Reshaping a nanobody against a Planococcaceae head-tail connector protein

The surface covered by the binder is a patch of helices and neighbouring loops on a head-tail connector protein from Planococcaceae. It mixes charged and polar side chains with aliphatic and aromatic ones. The binder is a nanobody of 120 residues, with three variable loops, CDR1 to CDR3, set on a framework. Every structure and every change in binding described here is a computer prediction, and none has been measured.

Target sequence: MPSIEQVRKDLRVSSNAFDDEIESLMAAARADLKSSGVSAEKVDATTNTDPLIDRAIRIYCKAEYGFDNPEAPRFRESYQMLKDHLCLAGDYREQSVE

Starting nanobody: QVQLQESGGGLVQAGGSLRLSCAASGSSYSFRIMGWYRQAPGKEREFVAGISRSGGEEYADSVKGRFTISRDNDTVYLQMNSLKPEDTAVYYCAAWRRSSSGSGRSKTYWGQGTQVTVSS

In silico complex, binder last:
């Protein structure tokens, strides 16, 4: 998953006043990816993270964060397209490990 | 549907104070962020102040030190002190939540606005 510092930068937020809400939104993105069949191990990884999963979480936050977001429909469409790809690609599917 | 209702606007002389309130009708939604925007005639709507459910506060630079935001559940307040003529605007309450349904979509709700007029 991306760092909260990166997500703050994406959202153009300069303080930590709303970090709890940003973290909650990142958690919602991870839950949505996992419920759609994306590998929980890859979604929840904090090291050696996957660039496409990190991008999906970042786009989700840009779509859903804050008030009055006129670009939200464009980001939601991008998120859905990327999630659809991750759900169908074998390398990203949830599977038995260990 | 969520309806937000502002109150407490009015006419006040420069240097005066007003306290705005905004409450959601008929339901408890536990909004994650509530706040205030304002719009003067012929200008873009601008952010004034916001407060998260955990108590984090954010202010526009133009109001820092003069305005204080607070909340009690889904009711948000704006204490406006040392008012200036440039604070004259319609003030809109805003609230942000995420749906608990399967899609997880966020939604912003807006009030109808309350007029604040600061005379010199």
């Amino acid at each position: 998953m991306p760092s909260i510092e990166q997500v703050r930068k994406d959202l153009r937020v300069s303080s930590n006043a709303f970090d709890d809400e940003i973290e909650s939104l990142m958690a919602a993105a991870r839950a949505d990816l996992k419920s759609s069949g994306v590998s929980a191990e890859k979604v929840d990884a904090t090291t050696n993270t996957d660039p496409l999963i990190d991008r999906a979480i970042r786009i989700y936050c840009k779509a859903e964060y804050g008030f009055d977001n006129p670009e939200a429909p464009r980001f939601r469409e991008s998120y859905q397209m990327l999630k659809d790809h991750l759900c169908l690609a074998g390398d990203y599917r949830e599977q038995s490990v260990e | 549907q969520v309806q937000l209702q502002e109150s407490g606007g009015g006419l006040v002389q420069a240097g005066g104070s007003l306290r705005l309130s905004c409450a959601a009708s008929g339901s408890s939604y536990s909004f994650r962020i509530m706040g205030w925007y304002r719009q003067a005639p012929g200008k873009e709507r601008e952010f004034v102040a916001g407060i998260s459910r955990s108590g984090g506060e954010e202010y526009a630079d133009s109001v820092k030190g003069r305005f204080t935001i607070s909340r009690d559940n889904d009711t948000v307040y704006l204490q406006m002190n040392s008012l200036k003529p440039e604070d004259t605007a319609v003030y809109y309450c805003a609230a942000w939540r995420r749906s608990s349904s399967g899609s997880g979509r966020s939604k912003t709700y807006w009030g109808q606005g309350t007029q604040v007029t600061v005379s010199s």

Residues are numbered sequentially along each chain, without an antibody numbering scheme. Each design makes one or more swaps in the nanobody and is compared with the running best, which at first is the starting sequence.

1. The first swap is Arg105→His in CDR3. The model cannot place the starting nanobody on the target with confidence, so Arg105 has no contacts to describe. With the swap, predicted affinity is higher, and this design becomes the running best. His105 lies against the target's Glu64 and Arg76 and hydrogen-bonds to both. Histidine can both donate and accept hydrogen bonds, which probably suits a spot where an acid and a base sit together, whereas arginine would bring a second positive charge toward Arg76.

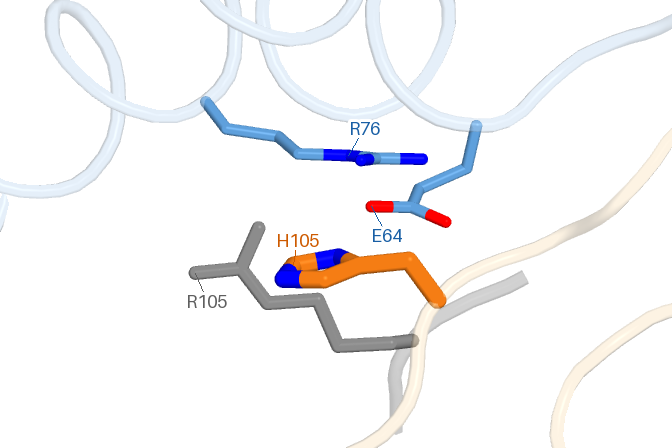
Arg105→His beside the target's Glu64 and Arg76, with the old side chain in gray, the new one in orange and target residues in blue. Here and below, any dashes link polar atoms that lie close in one sampled model; only those that persist from model to model count as bonds in the text.

2. Gly102→Pro replaces a CDR3 glycine that has no lasting contact with the target. Predicted affinity is much higher, and the proline is carried forward with His105. Pro102 rests on the target's Ala28, Ala31 and Asp32, while its backbone hydrogen-bonds to the target's Tyr60. The small alanines probably leave room for a compact ring, and proline may also stiffen the loop, lowering the cost of holding it in place.

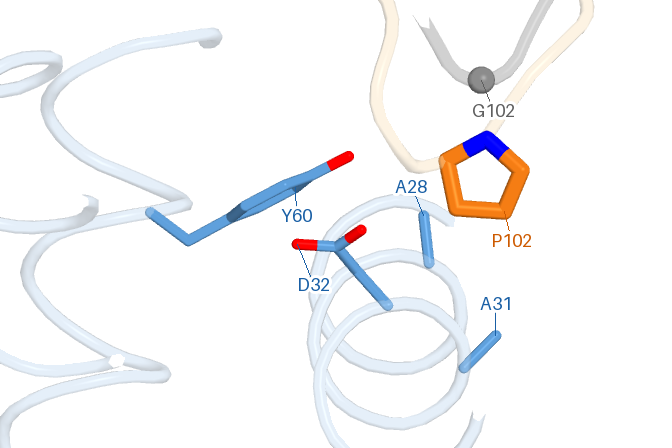
Gly102→Pro with the target's Ala28, Ala31, Asp32 and Tyr60, the old binder laid onto the new pose.

3. This design combines Gly35→Asp in CDR1, Gly50→Ala in CDR2 and Ser103→Tyr in CDR3. The old residues only graze the target, at Phe67, Phe18 and Asp32 respectively. The result is a far poorer predicted binder, and the running best stays. The nanobody now sits in a different pose, where Asp35 forms a salt bridge with the target's Arg93, Ala50 brushes the target's Leu88 and Tyr103 finds no steady partner. All three swaps add bulk, which the earlier pose may not accommodate, but their effects cannot be separated.

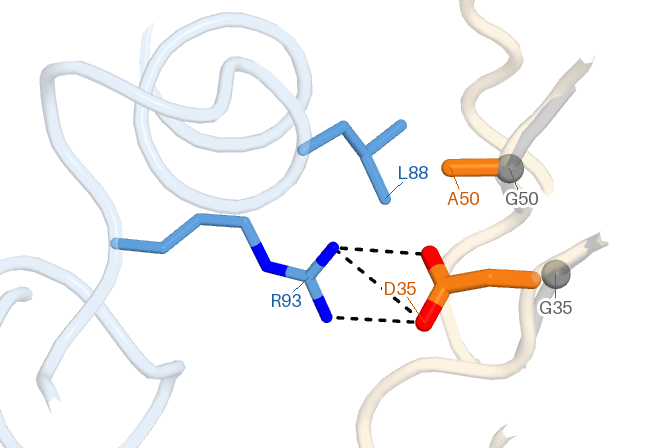
Gly35→Asp and Gly50→Ala with the target's Leu88 and Arg93, the old binder laid onto the new pose.

4. Pro102→Ala removes the ring that lies on the target's Ala28, Ala31 and Asp32. The swap is predicted to weaken binding, so proline remains. Ala102 keeps the backbone hydrogen bond to Tyr60 and still meets Ala28 and Asp32, but no longer reaches Ala31. Less covered surface and a looser backbone are both plausible causes.

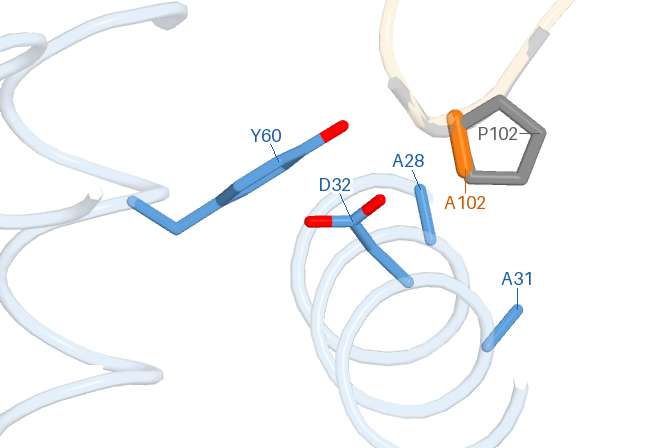
Pro102→Ala with the target's Ala28, Ala31, Asp32 and Tyr60.

5. Arg32→Gly in CDR1 comes with Trp96→Leu and Arg98→Leu in CDR3. Both arginines form salt bridges with the target's Glu21, and Arg98 also touches its Leu25 and hydrogen-bonds to its Ser24. Trp96 spreads across the target's Glu21, Leu25 and Glu64 through Phe67, with a hydrogen bond to the Glu64 backbone. Predicted affinity is lower, and the swaps are dropped. Gly32 hardly meets Glu21, Leu96 retains only Gly66 and Phe67, and Leu98 only Leu25. The binder's Pro102 also slips off Ala28. The lost salt bridges and the lost aromatic surface could each contribute.

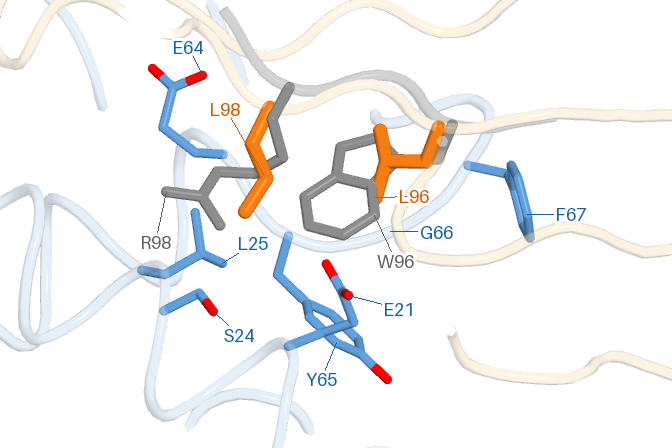
Trp96→Leu and Arg98→Leu with the target's Glu21, Ser24, Leu25 and Glu64 through Phe67.

6. Arg98→Phe, on its own, replaces the side chain that pairs with the target's Glu21 and touches Ser24 and Leu25. This is a poorer predicted binder, and the running best is unchanged. Phe98 settles against the target's Leu25, Ala28 and Tyr60, and the binder's Arg32 picks up a hydrogen bond to Ser24. However, the salt bridge from position 98 is gone, and Pro102 loses its hold on Ala28, Ala31 and Asp32. In this version of the loop, the aromatic ring seems to gain its contacts at the proline's expense.

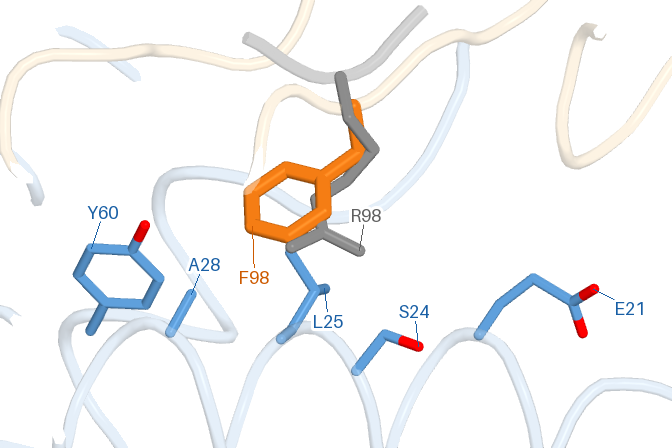
Arg98→Phe with the target's Glu21, Ser24, Leu25, Ala28 and Tyr60.

7. Ser52→Glu changes a CDR2 residue that sits against the target's Phe18. Predicted affinity is far lower, so serine stays. Glu52 still touches Phe18, but its negative charge ends up close to the target's Asp20 and Glu21. Repulsion between these acids is the likely reason.

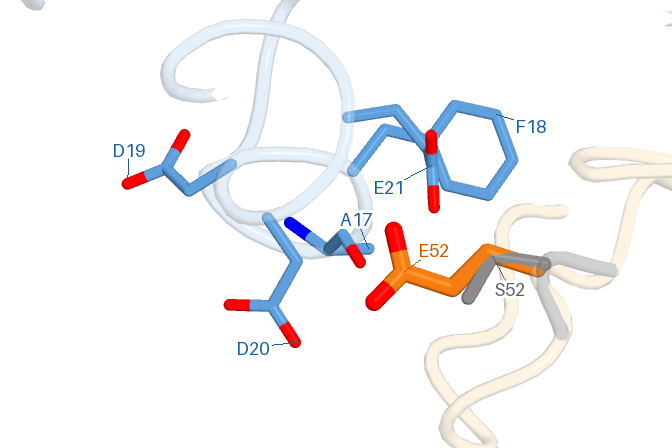
Ser52→Glu with the target's Ala17, Phe18, Asp19, Asp20 and Glu21.

8. Gly56→Arg in CDR2 is joined by Ala95→Tyr and Pro102→Leu in CDR3. Gly56 skims the target's Ala17 and Phe18, Ala95 skims its Phe67, and Pro102 covers its Ala28, Ala31 and Asp32. Together the swaps are predicted to weaken binding greatly, and none is kept. The model finds no reliable placement, so there are no new contacts to read. Crowding is possible, since every side chain grows, but no single swap can be blamed.

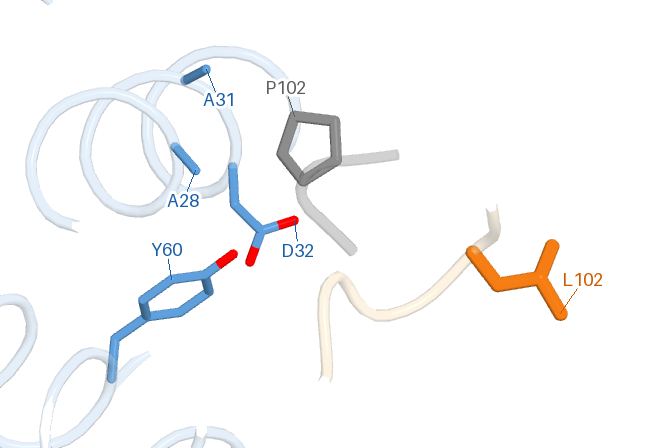
Pro102→Leu with the target's Ala28, Ala31, Asp32 and Tyr60, the variant laid onto the earlier design's pose.

9. Pro102→Ser puts a small polar residue where the ring meets the target's Ala28, Ala31 and Asp32 and the backbone bonds to Tyr60. Predicted affinity is lower, and proline again stays. Ser102 makes only glancing contact with Asp32 and Tyr60, and farther along CDR3, Thr108 loses its hydrogen bond to the backbone of the target's Phe67. That distant loss fits the idea that proline helps organize the loop.

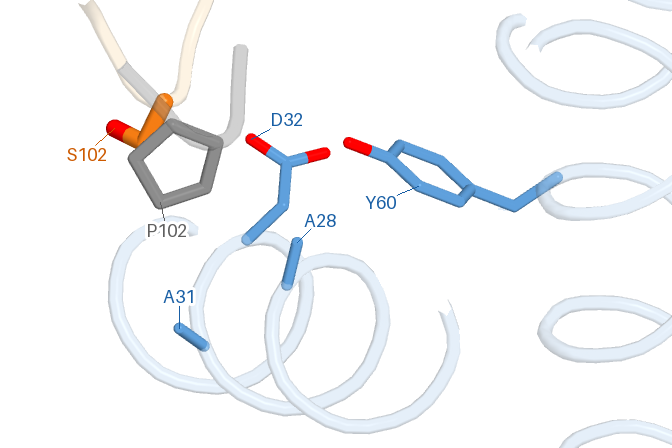
Pro102→Ser with the target's Ala28, Ala31, Asp32 and Tyr60.

10. Ser106→Trp alters a CDR3 residue whose hydroxyl hydrogen-bonds to both the side chain and backbone of the target's Glu64, and whose own backbone bonds to Glu64 and Arg76. The design is a much poorer predicted binder and is set aside. Trp106 keeps the bonds made by its backbone, touches the target's Ser24, Leu25 and Glu64, and hydrogen-bonds to its Tyr60. Yet the hydroxyl's bonds vanish, and the binder's Arg98 loses Ser24 and Leu25, although Arg32 gains a bond to Ser24. The large ring probably displaces a neighbour while giving up a well-fitted polar anchor.

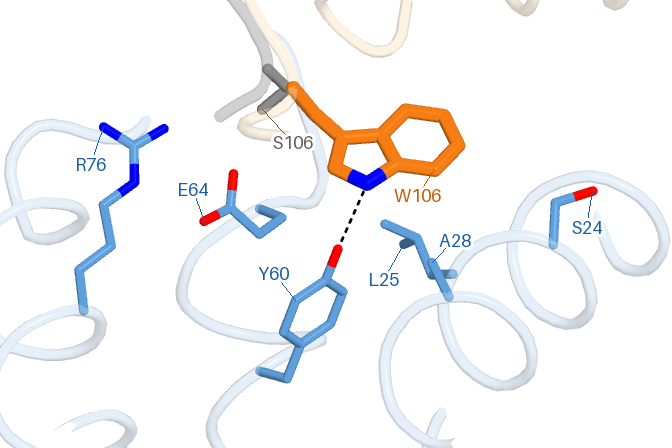
Ser106→Trp with the target's Ser24, Leu25, Ala28, Tyr60, Glu64 and Arg76.

11. The next swaps are Arg32→Tyr, Ser54→Ala and Arg98→Lys, one in each CDR. Both arginines pair with the target's Glu21, and Ser54 hydrogen-bonds to its Asp20. Predicted affinity is much lower, leaving the running best in place. No trustworthy pose emerges. All three swaps alter partners of the same acidic stretch, and lysine's retained charge does not rescue the combination, but the share of each swap is unknown.

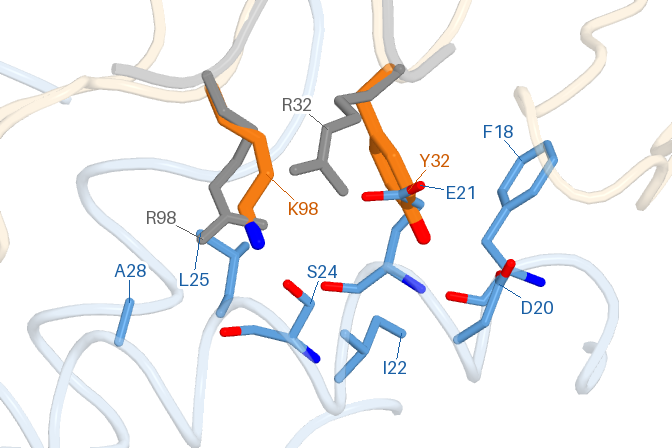
Arg98→Lys and Arg32→Tyr with the target's Phe18, Asp20, Glu21, Ile22, Ser24, Leu25 and Ala28, the variant laid onto the earlier design's pose.

12. Ile33→Ser replaces a CDR1 side chain nestled among the target's Phe18, Glu21, Tyr65 and Phe67. This single swap is predicted to weaken binding sharply, and isoleucine is retained. The model can no longer settle on a pose. A short polar side chain presumably leaves this largely aromatic site unfilled.

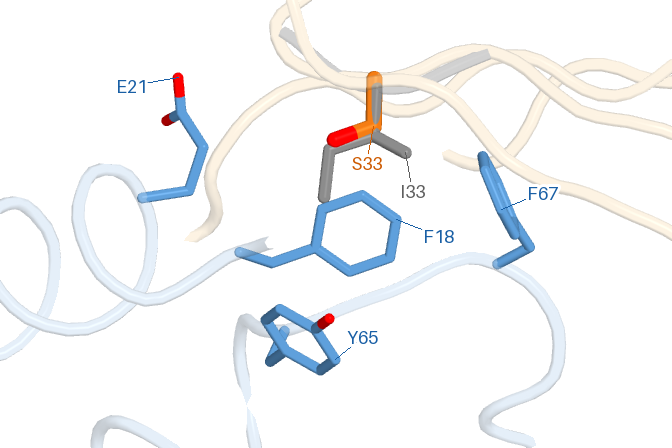
Ile33→Ser with the target's Phe18, Glu21, Tyr65 and Phe67, the variant laid onto the earlier design's pose.

13. Ile33→Val shortens that side chain by one carbon, amid the same target residues Phe18, Glu21, Tyr65 and Phe67. Predicted affinity is lower, so the running best holds. Val33 still meets both phenylalanines but falls short of Glu21 and Tyr65. Elsewhere in the binder, Trp96 no longer lies against Glu64, and Arg32 gains a hydrogen bond to Ser24. Valine does less harm than serine, suggesting that the site rewards both nonpolar character and isoleucine's reach.

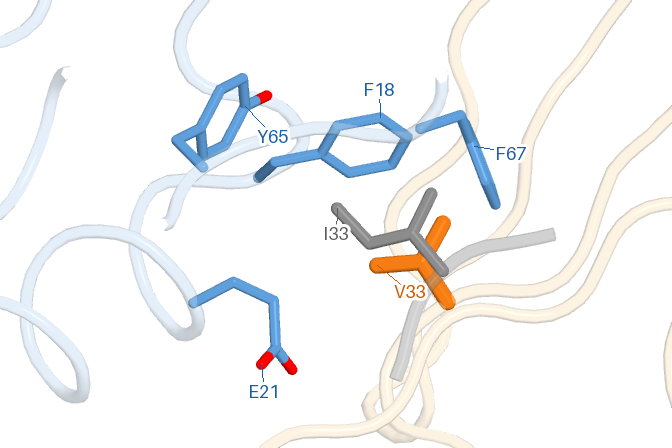
Ile33→Val with the target's Phe18, Glu21, Tyr65 and Phe67.

14. Arg32→Gly and Arg98→Leu return, now with Trp96→Gln. As before, the arginines pair with the target's Glu21, and the tryptophan spans Glu21, Leu25 and Glu64 through Phe67. This makes a far poorer predicted binder, which is discarded. Gln96 hydrogen-bonds to the backbone of Glu64 and Gly66 but lies only against Phe67. Gly32 grazes Glu21, and Leu98 touches Glu21 and Leu25. The binder's Pro102 loses Ala28, and its Thr108 loses a bond to the Gly66 backbone. Only position 96 differs from design 5, so the steeper fall suggests that nonpolar bulk serves better there than extra hydrogen bonds.

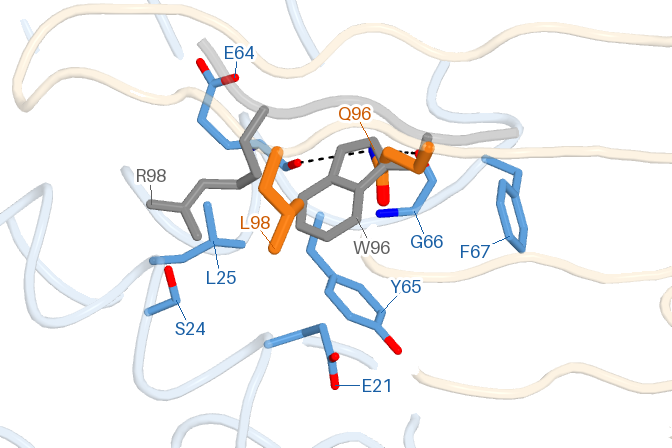
Trp96→Gln and Arg98→Leu with the target's Glu21, Ser24, Leu25 and Glu64 through Phe67.

15. Gly104→Asn adds a side chain to a CDR3 residue that just brushes the target's Glu64. Predicted affinity is far lower, and glycine stays. The variant cannot be placed with confidence, and so faint a contact does not explain the loss. The loop may need a backbone shape that glycine adopts most easily.

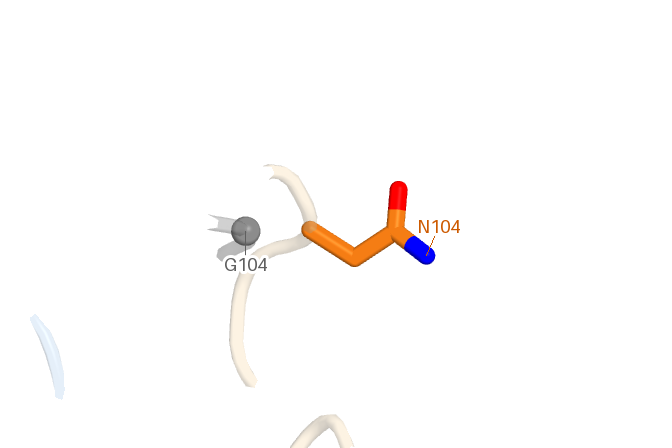
Gly104→Asn, with no target residue near enough to be drawn.

16. Arg98→Phe is combined with Ser99→Pro and Ser103→Gly, all in CDR3. Arg98 pairs with the target's Glu21 and touches Ser24 and Leu25, Ser99 has no steady contact, and Ser103 grazes the target's Asp32. The trio is predicted to strengthen binding and becomes the running best. Phe98 lies on Ser24 and Leu25, Pro99 joins it on Leu25, and Gly103 skims Ala28, Asp32 and Tyr60. The binder's Arg32 gains a hydrogen bond to Ser24. Pro102 gives up Ala28, and the backbone bond to Tyr60 passes from Pro102 to Gly104. Phe98 alone lowers predicted affinity in design 6, so one or both companion swaps must matter, perhaps by reshaping the loop so that the ring fits while Pro102 keeps Ala31 and Asp32.

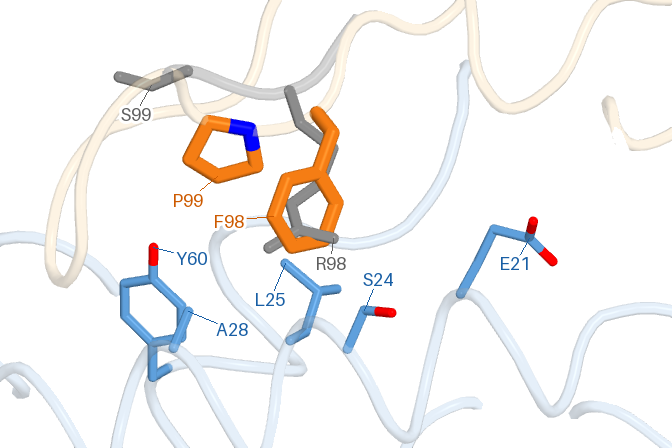
Arg98→Phe and Ser99→Pro with the target's Glu21, Ser24, Leu25, Ala28 and Tyr60.

Design 16 is the best overall. It carries Arg98→Phe, Ser99→Pro, Gly102→Pro, Ser103→Gly and Arg105→His, all in CDR3. Its predicted affinity is far higher than that of the starting nanobody, and its interface is modelled with confidence.

Final nanobody: QVQLQESGGGLVQAGGSLRLSCAASGSSYSFRIMGWYRQAPGKEREFVAGISRSGGEEYADSVKGRFTISRDNDTVYLQMNSLKPEDTAVYYCAAWRFPSSPGGHSKTYWGQGTQVTVSS

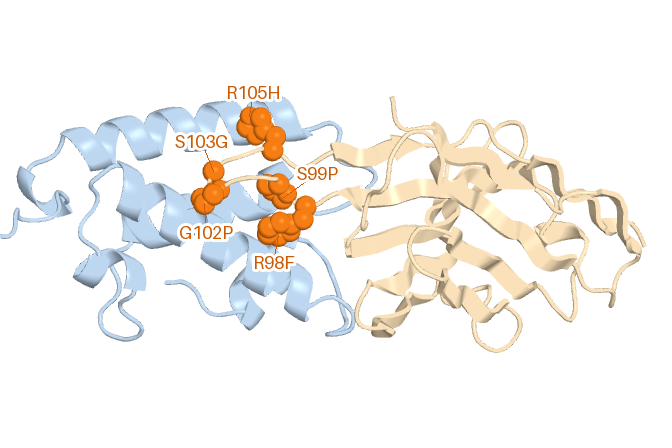
The whole final complex, with the target in pale blue, the binder in pale orange and the side chains that differ from the start as orange spheres.

The predictions favor a binder that covers the target's Phe18, Leu25 and Phe67 with nonpolar side chains. Isoleucine at binder position 33 and a broad aromatic at 96 form that core, with Phe98 and Pro99 on Leu25 as part of a package that includes Gly103. A compact, rigid proline at 102 suits the target's Ala31 and Asp32, and glycine is favored at 104. The binder's Tyr37, Ala94, Thr108 and Trp110 also surround Phe67, and its Arg45 pairs with the target's Asp68, though none of these is varied here.

Around that core, the predictions favor matched polar partners: histidine at 105 and a small hydroxyl at 106 for the target's Glu64 and Arg76. The model also pairs the binder's Arg32 with Glu21 and its Ser54 with Asp20, although neither is tested alone. They disfavor an acid at 52 near Asp20 and Glu21, a smaller or polar residue at 33, the loss of proline at 102 and a bulky ring at 106. Above all, they suggest judging a new contact by what it displaces, since a side chain that touches more of the target can still lower predicted affinity.